The surface of the Holliday junction branch migration subunit RuvA that this binder covers is mainly a patch of methionine, leucine and isoleucine side chains, set on helices near the C-terminus and bordered by glutamates and lysines. The target is bacterial, and the binder is a three-helix minibinder of 63 residues.

Target sequence: MFDYFKGKITSLTPTNCVVDINGVGYLLSISLTTYSELKVGEEFTLLAHAIYREDNQQLFGFSTTDERELFRHLISVSGVGANTARMMLSSMPPKELISAITQEQVKALKGIKGIGLRTAERIVVDLKDKVKQTGEAQEFISPEGNTNNEEALSALMMLGFSKKPVEKAIGQILQNEPGLSVEEIIKRALKKL

Starting binder: SYMELQRALAAVVYEILADPDAGVSAEARRRMREFADVYEEYLAGDDSDAEFDAAIRALRRAQ

In silico complex, binder last:
């Protein structure tokens, strides 16, 4: 059916994009992982997976073959639909998600909203031996160095906290524990706010 | 990037909300619950992308 769309990105949000091909705009549902690879106005080749329902067609778009193959594995699990799989790929990059599955990290999978304990266990049972690591297992990697302060500040302000109290909390945390990931800074700051 | 931040934030929020003894203030827990509700509606497909973006901006301005 459709395998890929090569064209200009004319619209982009965290959950979808439009690829324009000679005046035809194709709407594709995407993950946050794929979203981070796209820019409006640039040419891109999006890999596709089409799902047909009743009177509707839904196109899912991916920036890499690895993401699309993992998506296809995920939707093969009972209780995991296409939108759930998109949310999983939004919560973790493909390599981190594969690592969580192969290392049977049920708690990490359960931490994804919409995935209960039973579904997380089913994902591990069904996929542990079907998904492959690409090279060495990848640990969780936080964003880079000193920008972690700025990113943690931005995340906490998304929750509606005022800038000053957040900056104070982050400062105290990093004074005691330098080199923390963005996620660890956020977690500790939330305990101080 | 900005989307990596939203994903990181959601992961932390869900972890803390699942633990009643996480040691966060009532105010922090309220804000985390509001974010989680908006994020869940969005990921479940109940909210449009525009509704999600607007809701996040509203959470930021409520301060």

Every structure and outcome here is a model's prediction, and none has been checked by experiment. Each variant makes one change to the working design, the best so far, and is compared with it.

Binder R7, in helix 1, has no steady contact with the target. True or false: R7→Y strengthens predicted binding.

Prediction: False; computed binding is essentially unchanged. Tyrosine finds no lasting partner either, which probably explains why trading a charge for a ring matters so little. R7 stays.

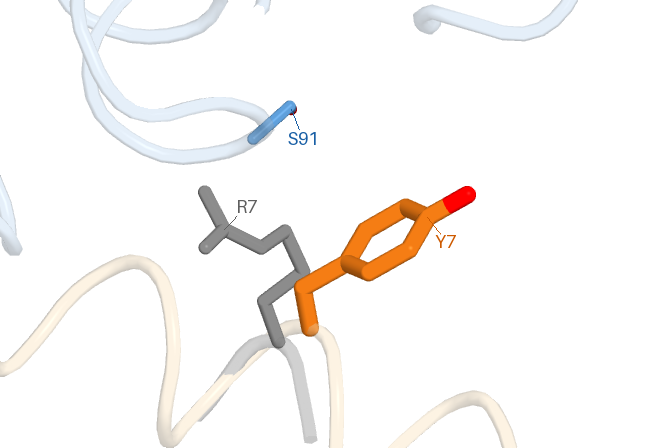
R7→Y near target S91, with the old side chain gray, the new one orange and target residues blue. These views use one predicted model apiece and draw its polar contacts as dashes; the discussion ignores those that don't recur across predictions.

Binder A28, in helix 2, just grazes target F161 and L190. What is the effect of A28→F on modelled affinity?

Prediction: Modelled affinity decreases sharply, and A28 stays. The variant cannot be placed on the target with confidence. A likely reason is that the gap beside these hydrophobic residues admits a methyl group but not a phenyl ring.

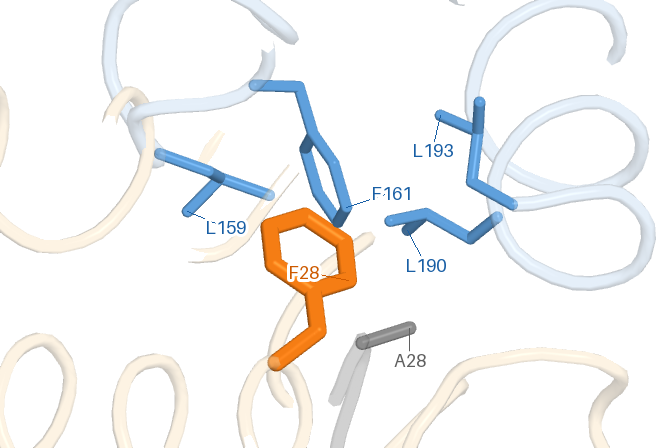
A28→F laid onto the earlier pose, beside target L159, F161, L190 and L193.

Binder V24, in the loop after helix 1, rests against target L190 and K191. What consequence would you predict from V24→Y for target engagement?

Prediction: Probably no change in engagement. Tyrosine lies against the same two residues, while binder I16 loses touch with target L190. The loop seems to have room for a ring but little use for it. V24 is retained.

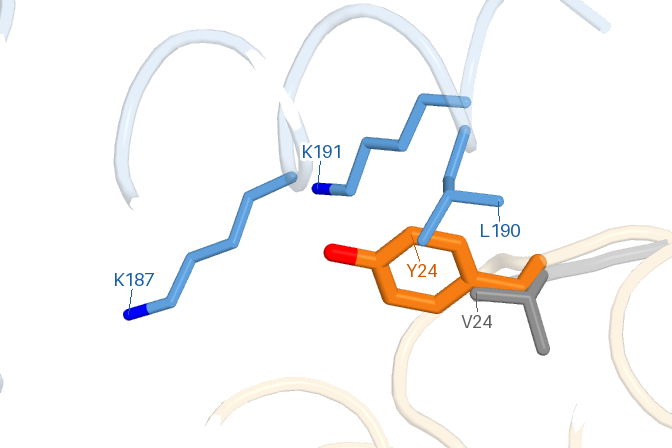
V24→Y with target K187, L190 and K191.

Binder A8, in helix 1, sits against target E183. Would A8→R be expected to hurt how this binder sticks?

Prediction: No, it is predicted to help, actually. Arginine forms salt bridges with target E151 and E183 and lies along V182 and E183, while binder L9 gains contact with target I186. The benefit plausibly comes from a long, positive side chain reaching two carboxylates that alanine cannot pair with. R8 enters the working design.

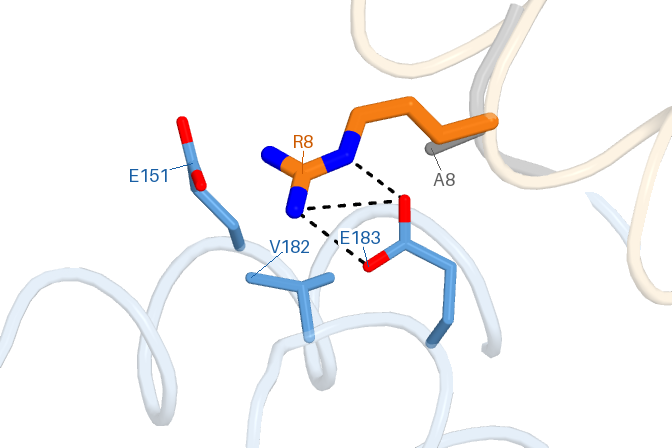
A8→R with target E151, V182 and E183.

Binder R8 now links target E151 and E183 and touches V182. True or false: R8→N strengthens predicted binding.

Prediction: False; computed binding gets much weaker. Asparagine still touches target E183, but both salt bridges vanish. The binder shifts, its L5 leaving target M158 and its L9 leaving target I186. Polarity alone appears insufficient here without arginine's reach and charge. R8 stays.

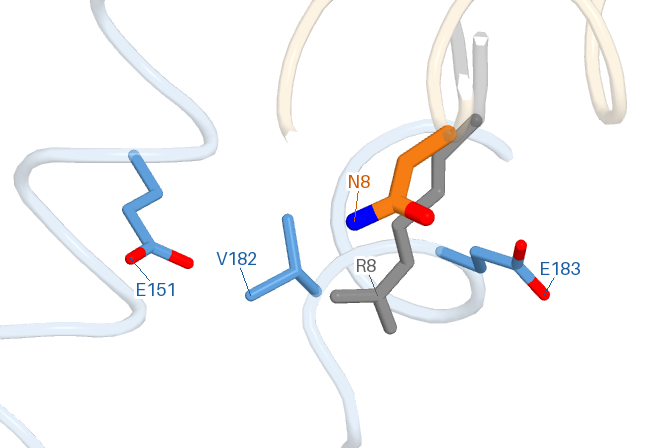
R8→N with target E151, V182 and E183.

Binder R31, in helix 2, hydrogen bonds to the backbone of target L159 and G160 and leans on L159 and F161. How does R31→V affect modelled affinity?

Prediction: Modelled affinity decreases. In a shifted pose, valine keeps the nonpolar contacts, but its side chain cannot donate hydrogen bonds. Arginine's hold on the target backbone, where a helix gives way to a loop, is probably what is missed. R31 is kept.

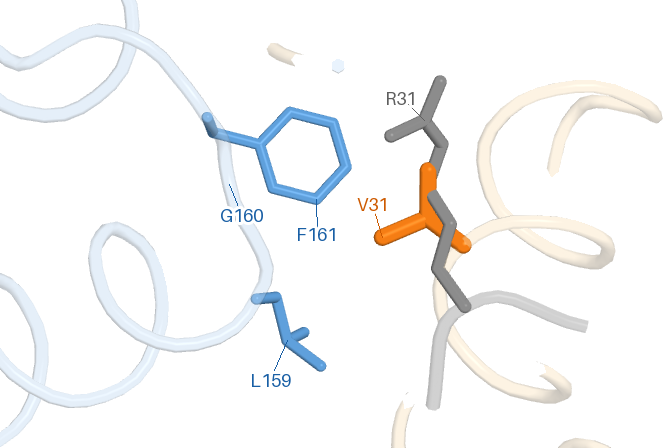
R31→V with target L159, G160 and F161.

Binder Y42, in helix 2, has no consistent target partner in the working design. What do you expect Y42→F to do to target engagement?

Prediction: Engagement probably stays the same. The pose moves and phenylalanine meets target M87, but neither that contact nor the loss of the hydroxyl seems to count for much. The change is not carried forward.

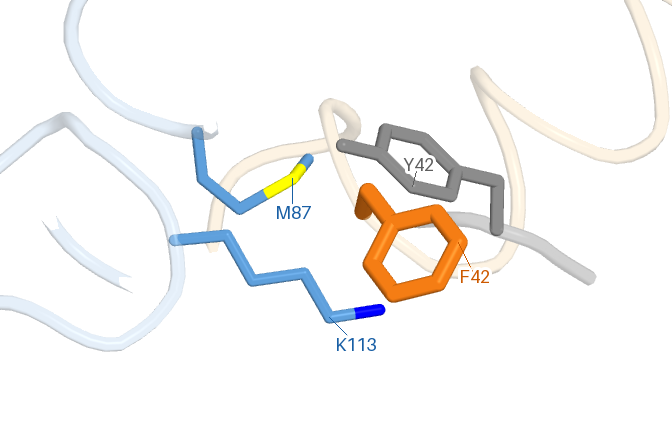
Y42→F with target M87 and K113.

Binder D49, in helix 3, only brushes target M87. Would D49→Y hurt the binder's predicted grip?

Prediction: No, likely no real effect. Although the binder shifts, tyrosine makes no persistent contact, suggesting that this position is too peripheral for the swap to matter. D49 remains.

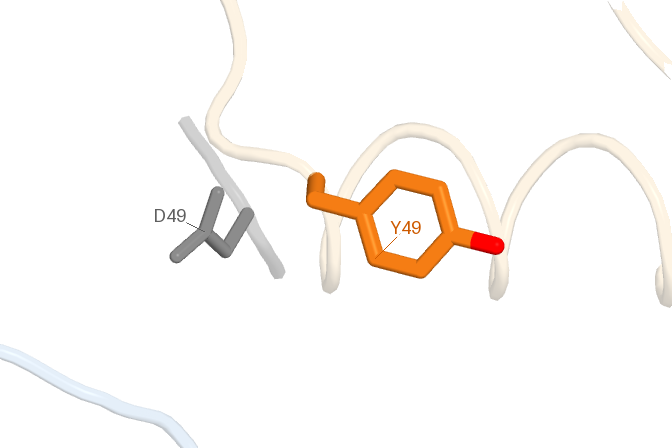
D49→Y, with no target residue close enough to be drawn.

Binder F35, in helix 2, presses against target L159. True or false: F35→L strengthens predicted binding.

Prediction: False; computed binding gets weaker. Leucine still reaches target L159, but the pose adjusts, with binder M32 gaining contact with that residue and binder R31 no longer resting on it. The broad ring may cover this hydrophobic spot better than the smaller side chain can. F35 stays.

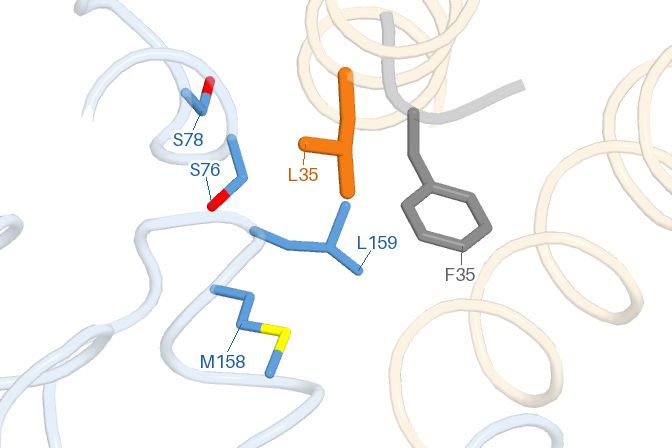
F35→L with target S76, S78, M158 and L159.

Binder L9, in helix 1, nestles among target A155, M158, L159 and I186. What is the effect of L9→M on modelled affinity?

Prediction: Modelled affinity falls. Methionine keeps the other partners but loses target I186. Since both side chains are hydrophobic, the likely difference is shape, with branched leucine filling the site better than a flexible, unbranched chain. L9 is retained.

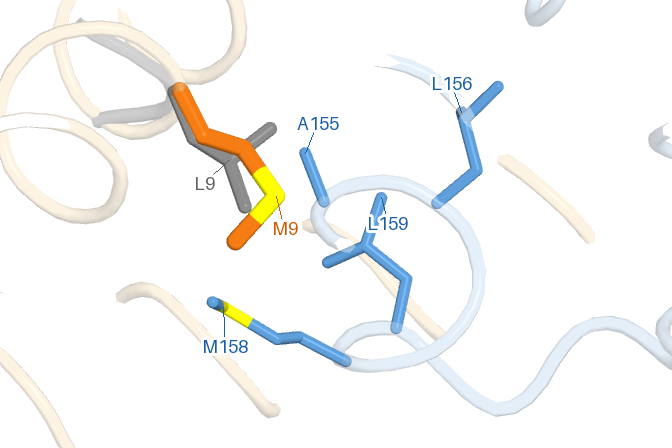
L9→M with target A155, L156, M158 and L159.

Binder E15, in helix 1, forms a salt bridge with target K187. What consequence would you predict from E15→K for target engagement?

Prediction: Probably weaker engagement. The new lysine has no steady partner, and the likely cost is the lost salt bridge, perhaps compounded by repulsion between like charges. Contacts gained elsewhere, by binder R7 with target T33 and P93 and binder L43 with target M87, do not compensate. E15 stays.

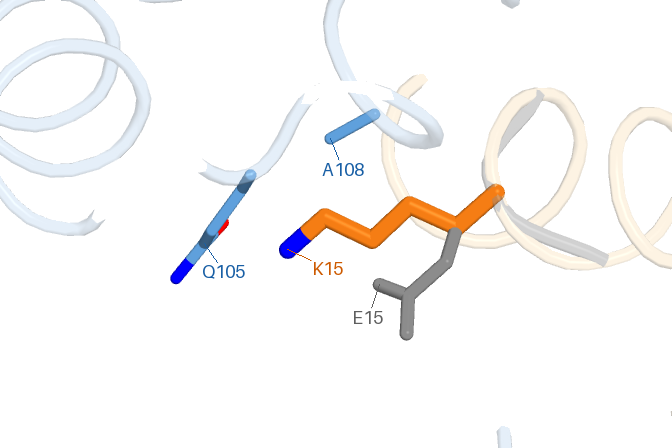
E15→K with target Q105 and A108.

Binder Q6, in helix 1, lies against target M158. Would Q6→F be expected to hurt how this binder sticks?

Prediction: Yes, it is predicted to hurt. Phenylalanine keeps target M158 and adds P14, L32 and Y35 in an altered pose. These contacts do not explain the decline, but they show that touching more residues need not mean a better design. Q6 is kept.

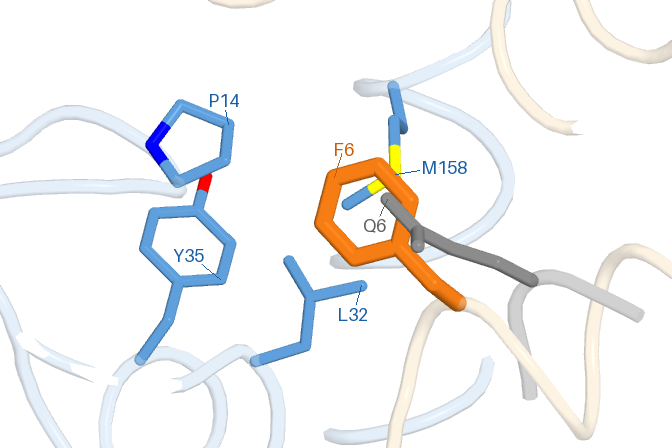
Q6→F with target P14, L32, Y35 and M158.

Return to binder E15, still paired with target K187. True or false: E15→P strengthens predicted binding.

Prediction: False; computed binding weakens. Proline makes no lasting contact, although binder S25 gains a hydrogen bond to the backbone of target L193 and binder R31 settles against target G160. As with lysine, the missing salt bridge is the simplest explanation, and proline may also strain the helix. E15 remains.

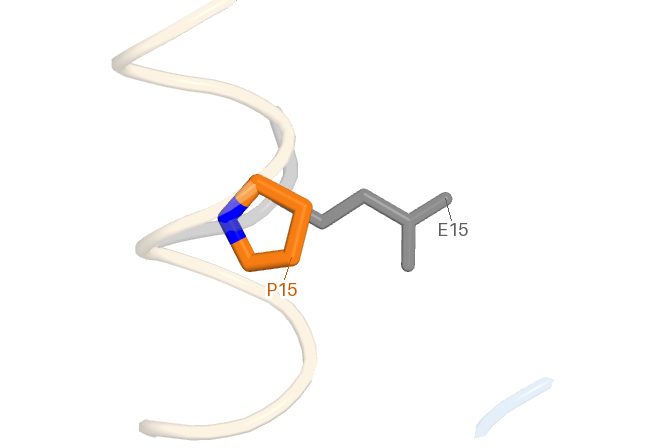
E15→P, with no target residue near enough to appear.

Binder L5, in helix 1, fits against target E151, S154, A155 and M158. How does L5→F affect modelled affinity?

Prediction: Modelled affinity decreases greatly. The ring keeps those neighbours and adds target F140, but the binder moves: its R8 no longer lies along target V182 and E183, and its L9 loses target I186. The extra bulk seems to lever helix 1 out of its close fit. L5 stays.

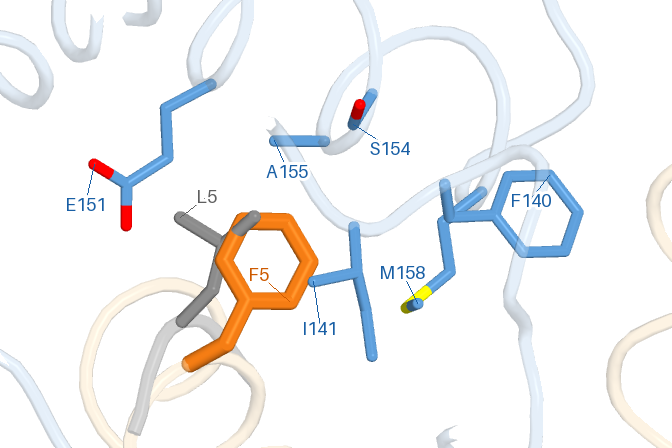
L5→F with target F140, E151, S154, A155 and M158.

Binder A44, in the loop after helix 2, makes no regular contact with the target. What do you expect A44→G to do to target engagement?

Prediction: Probably stronger engagement. Glycine itself only skims target K113, but the pose shifts, and binder Y2 gains target S91, M92 and P93 while binder V12 loses target I186. The effect may be indirect: glycine's small size and backbone freedom could let the binder settle against a second patch. G44 joins the working design.

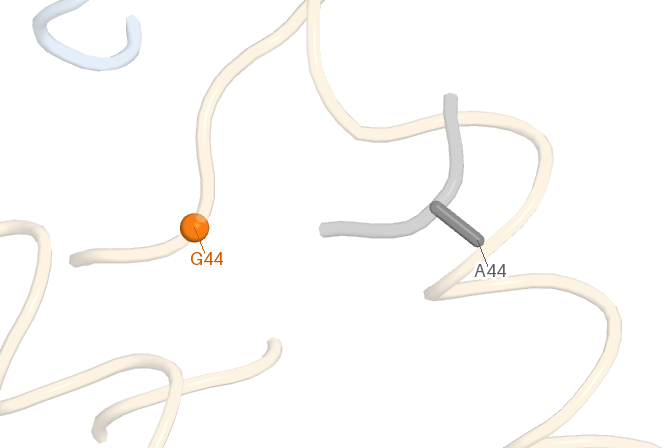
A44→G, with no target residue close enough to be shown.

In this working design, binder L9 still sits among target A155, M158, L159 and I186. Would L9→N hurt the binder's predicted grip?

Prediction: Yes, it is predicted to hurt badly. No reliable bound arrangement emerges. Burying a polar amide among nonpolar side chains is probably costly, at a site where even methionine falls short of leucine. L9 is kept.

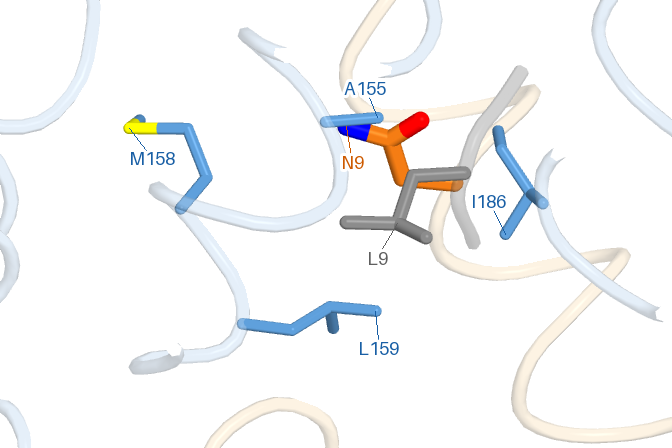
L9→N with target A155, M158, L159 and I186.

Binder G44 makes only glancing contact with target K113. True or false: G44→W strengthens predicted binding.

Prediction: False; computed binding gets far weaker. Tryptophan scarcely reaches target G111. The binder repositions and gains some contacts on the C-terminal patch, but its Y2 and M3 lose target S91, and its M3 also loses target G111. A bulky, less flexible loop residue plausibly holds it off the second patch, consistent with glycine outranking alanine. G44 stays.

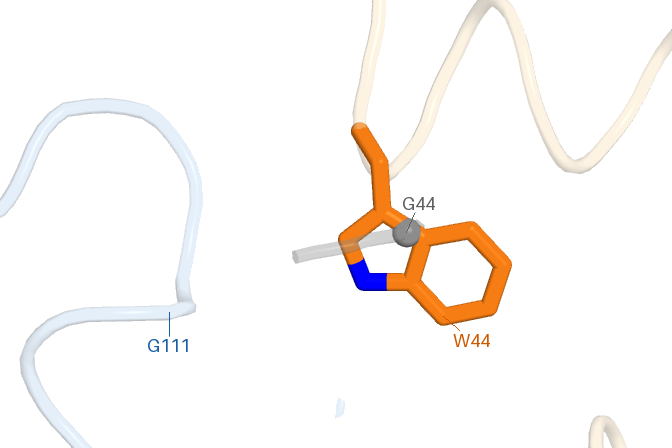
G44→W with target G111.

Binder Y42 now rests against target T15 and M87. What is the effect of Y42→E on modelled affinity?

Prediction: Modelled affinity increases. Glutamate keeps contact with target M87 and forms a salt bridge with target R86. That pairing, unavailable to tyrosine or phenylalanine, is the likely source of the gain. E42 is carried forward.

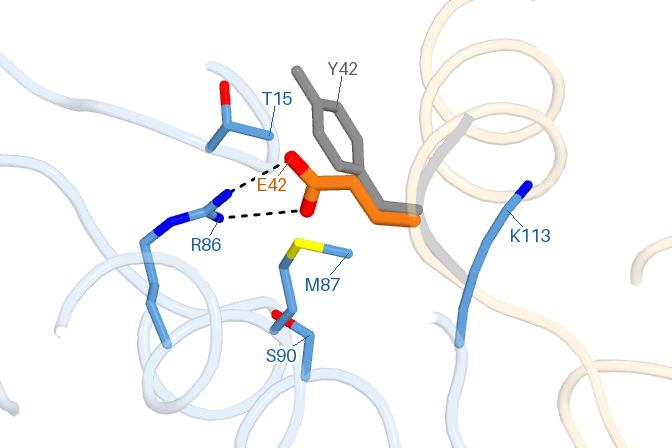
Y42→E with target T15, R86, M87, S90 and K113.

The best design overall combines A8→R, Y42→E and A44→G. It ranks far above the starting binder, and its interface is predicted with confidence.

Final binder: SYMELQRRLAAVVYEILADPDAGVSAEARRRMREFADVYEEELGGDDSDAEFDAAIRALRRAQ

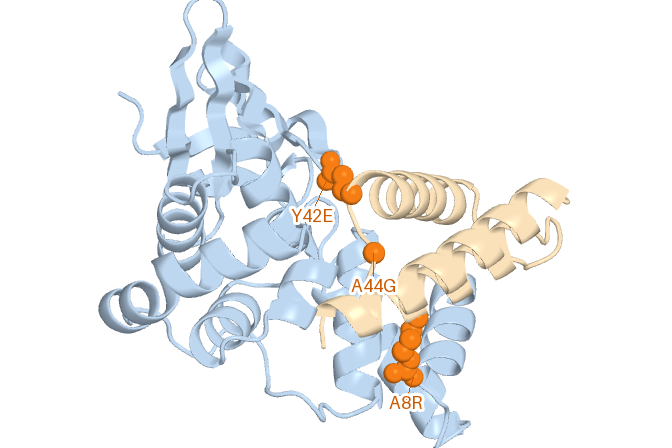
The whole final complex, with the target pale blue, the binder pale orange and side chains that differ from the start as orange spheres.

Against this target, the predictions favor a closely fitted hydrophobic centre: leucines at binder positions 5 and 9 over target A155 and M158, and phenylalanine at binder position 35 on target L159. Around it they favor complementary charges, with binder R8 between target E151 and E183, binder E15 against target K187, and binder E42 against target R86. Binder R31 adds hydrogen bonding to the target backbone at G160. Glycine at binder position 44 appears to help the start of helix 1 meet the patch around target S91.

Aromatic swaps at binder positions 7, 24 and 49 bring no predicted gain. The predictions argue against large rings at binder positions 5, 6, 28 and 44, methionine or a polar side chain at 9, shrinking 35 to leucine, and giving up the salt bridges or hydrogen bonding at 8, 15 and 31.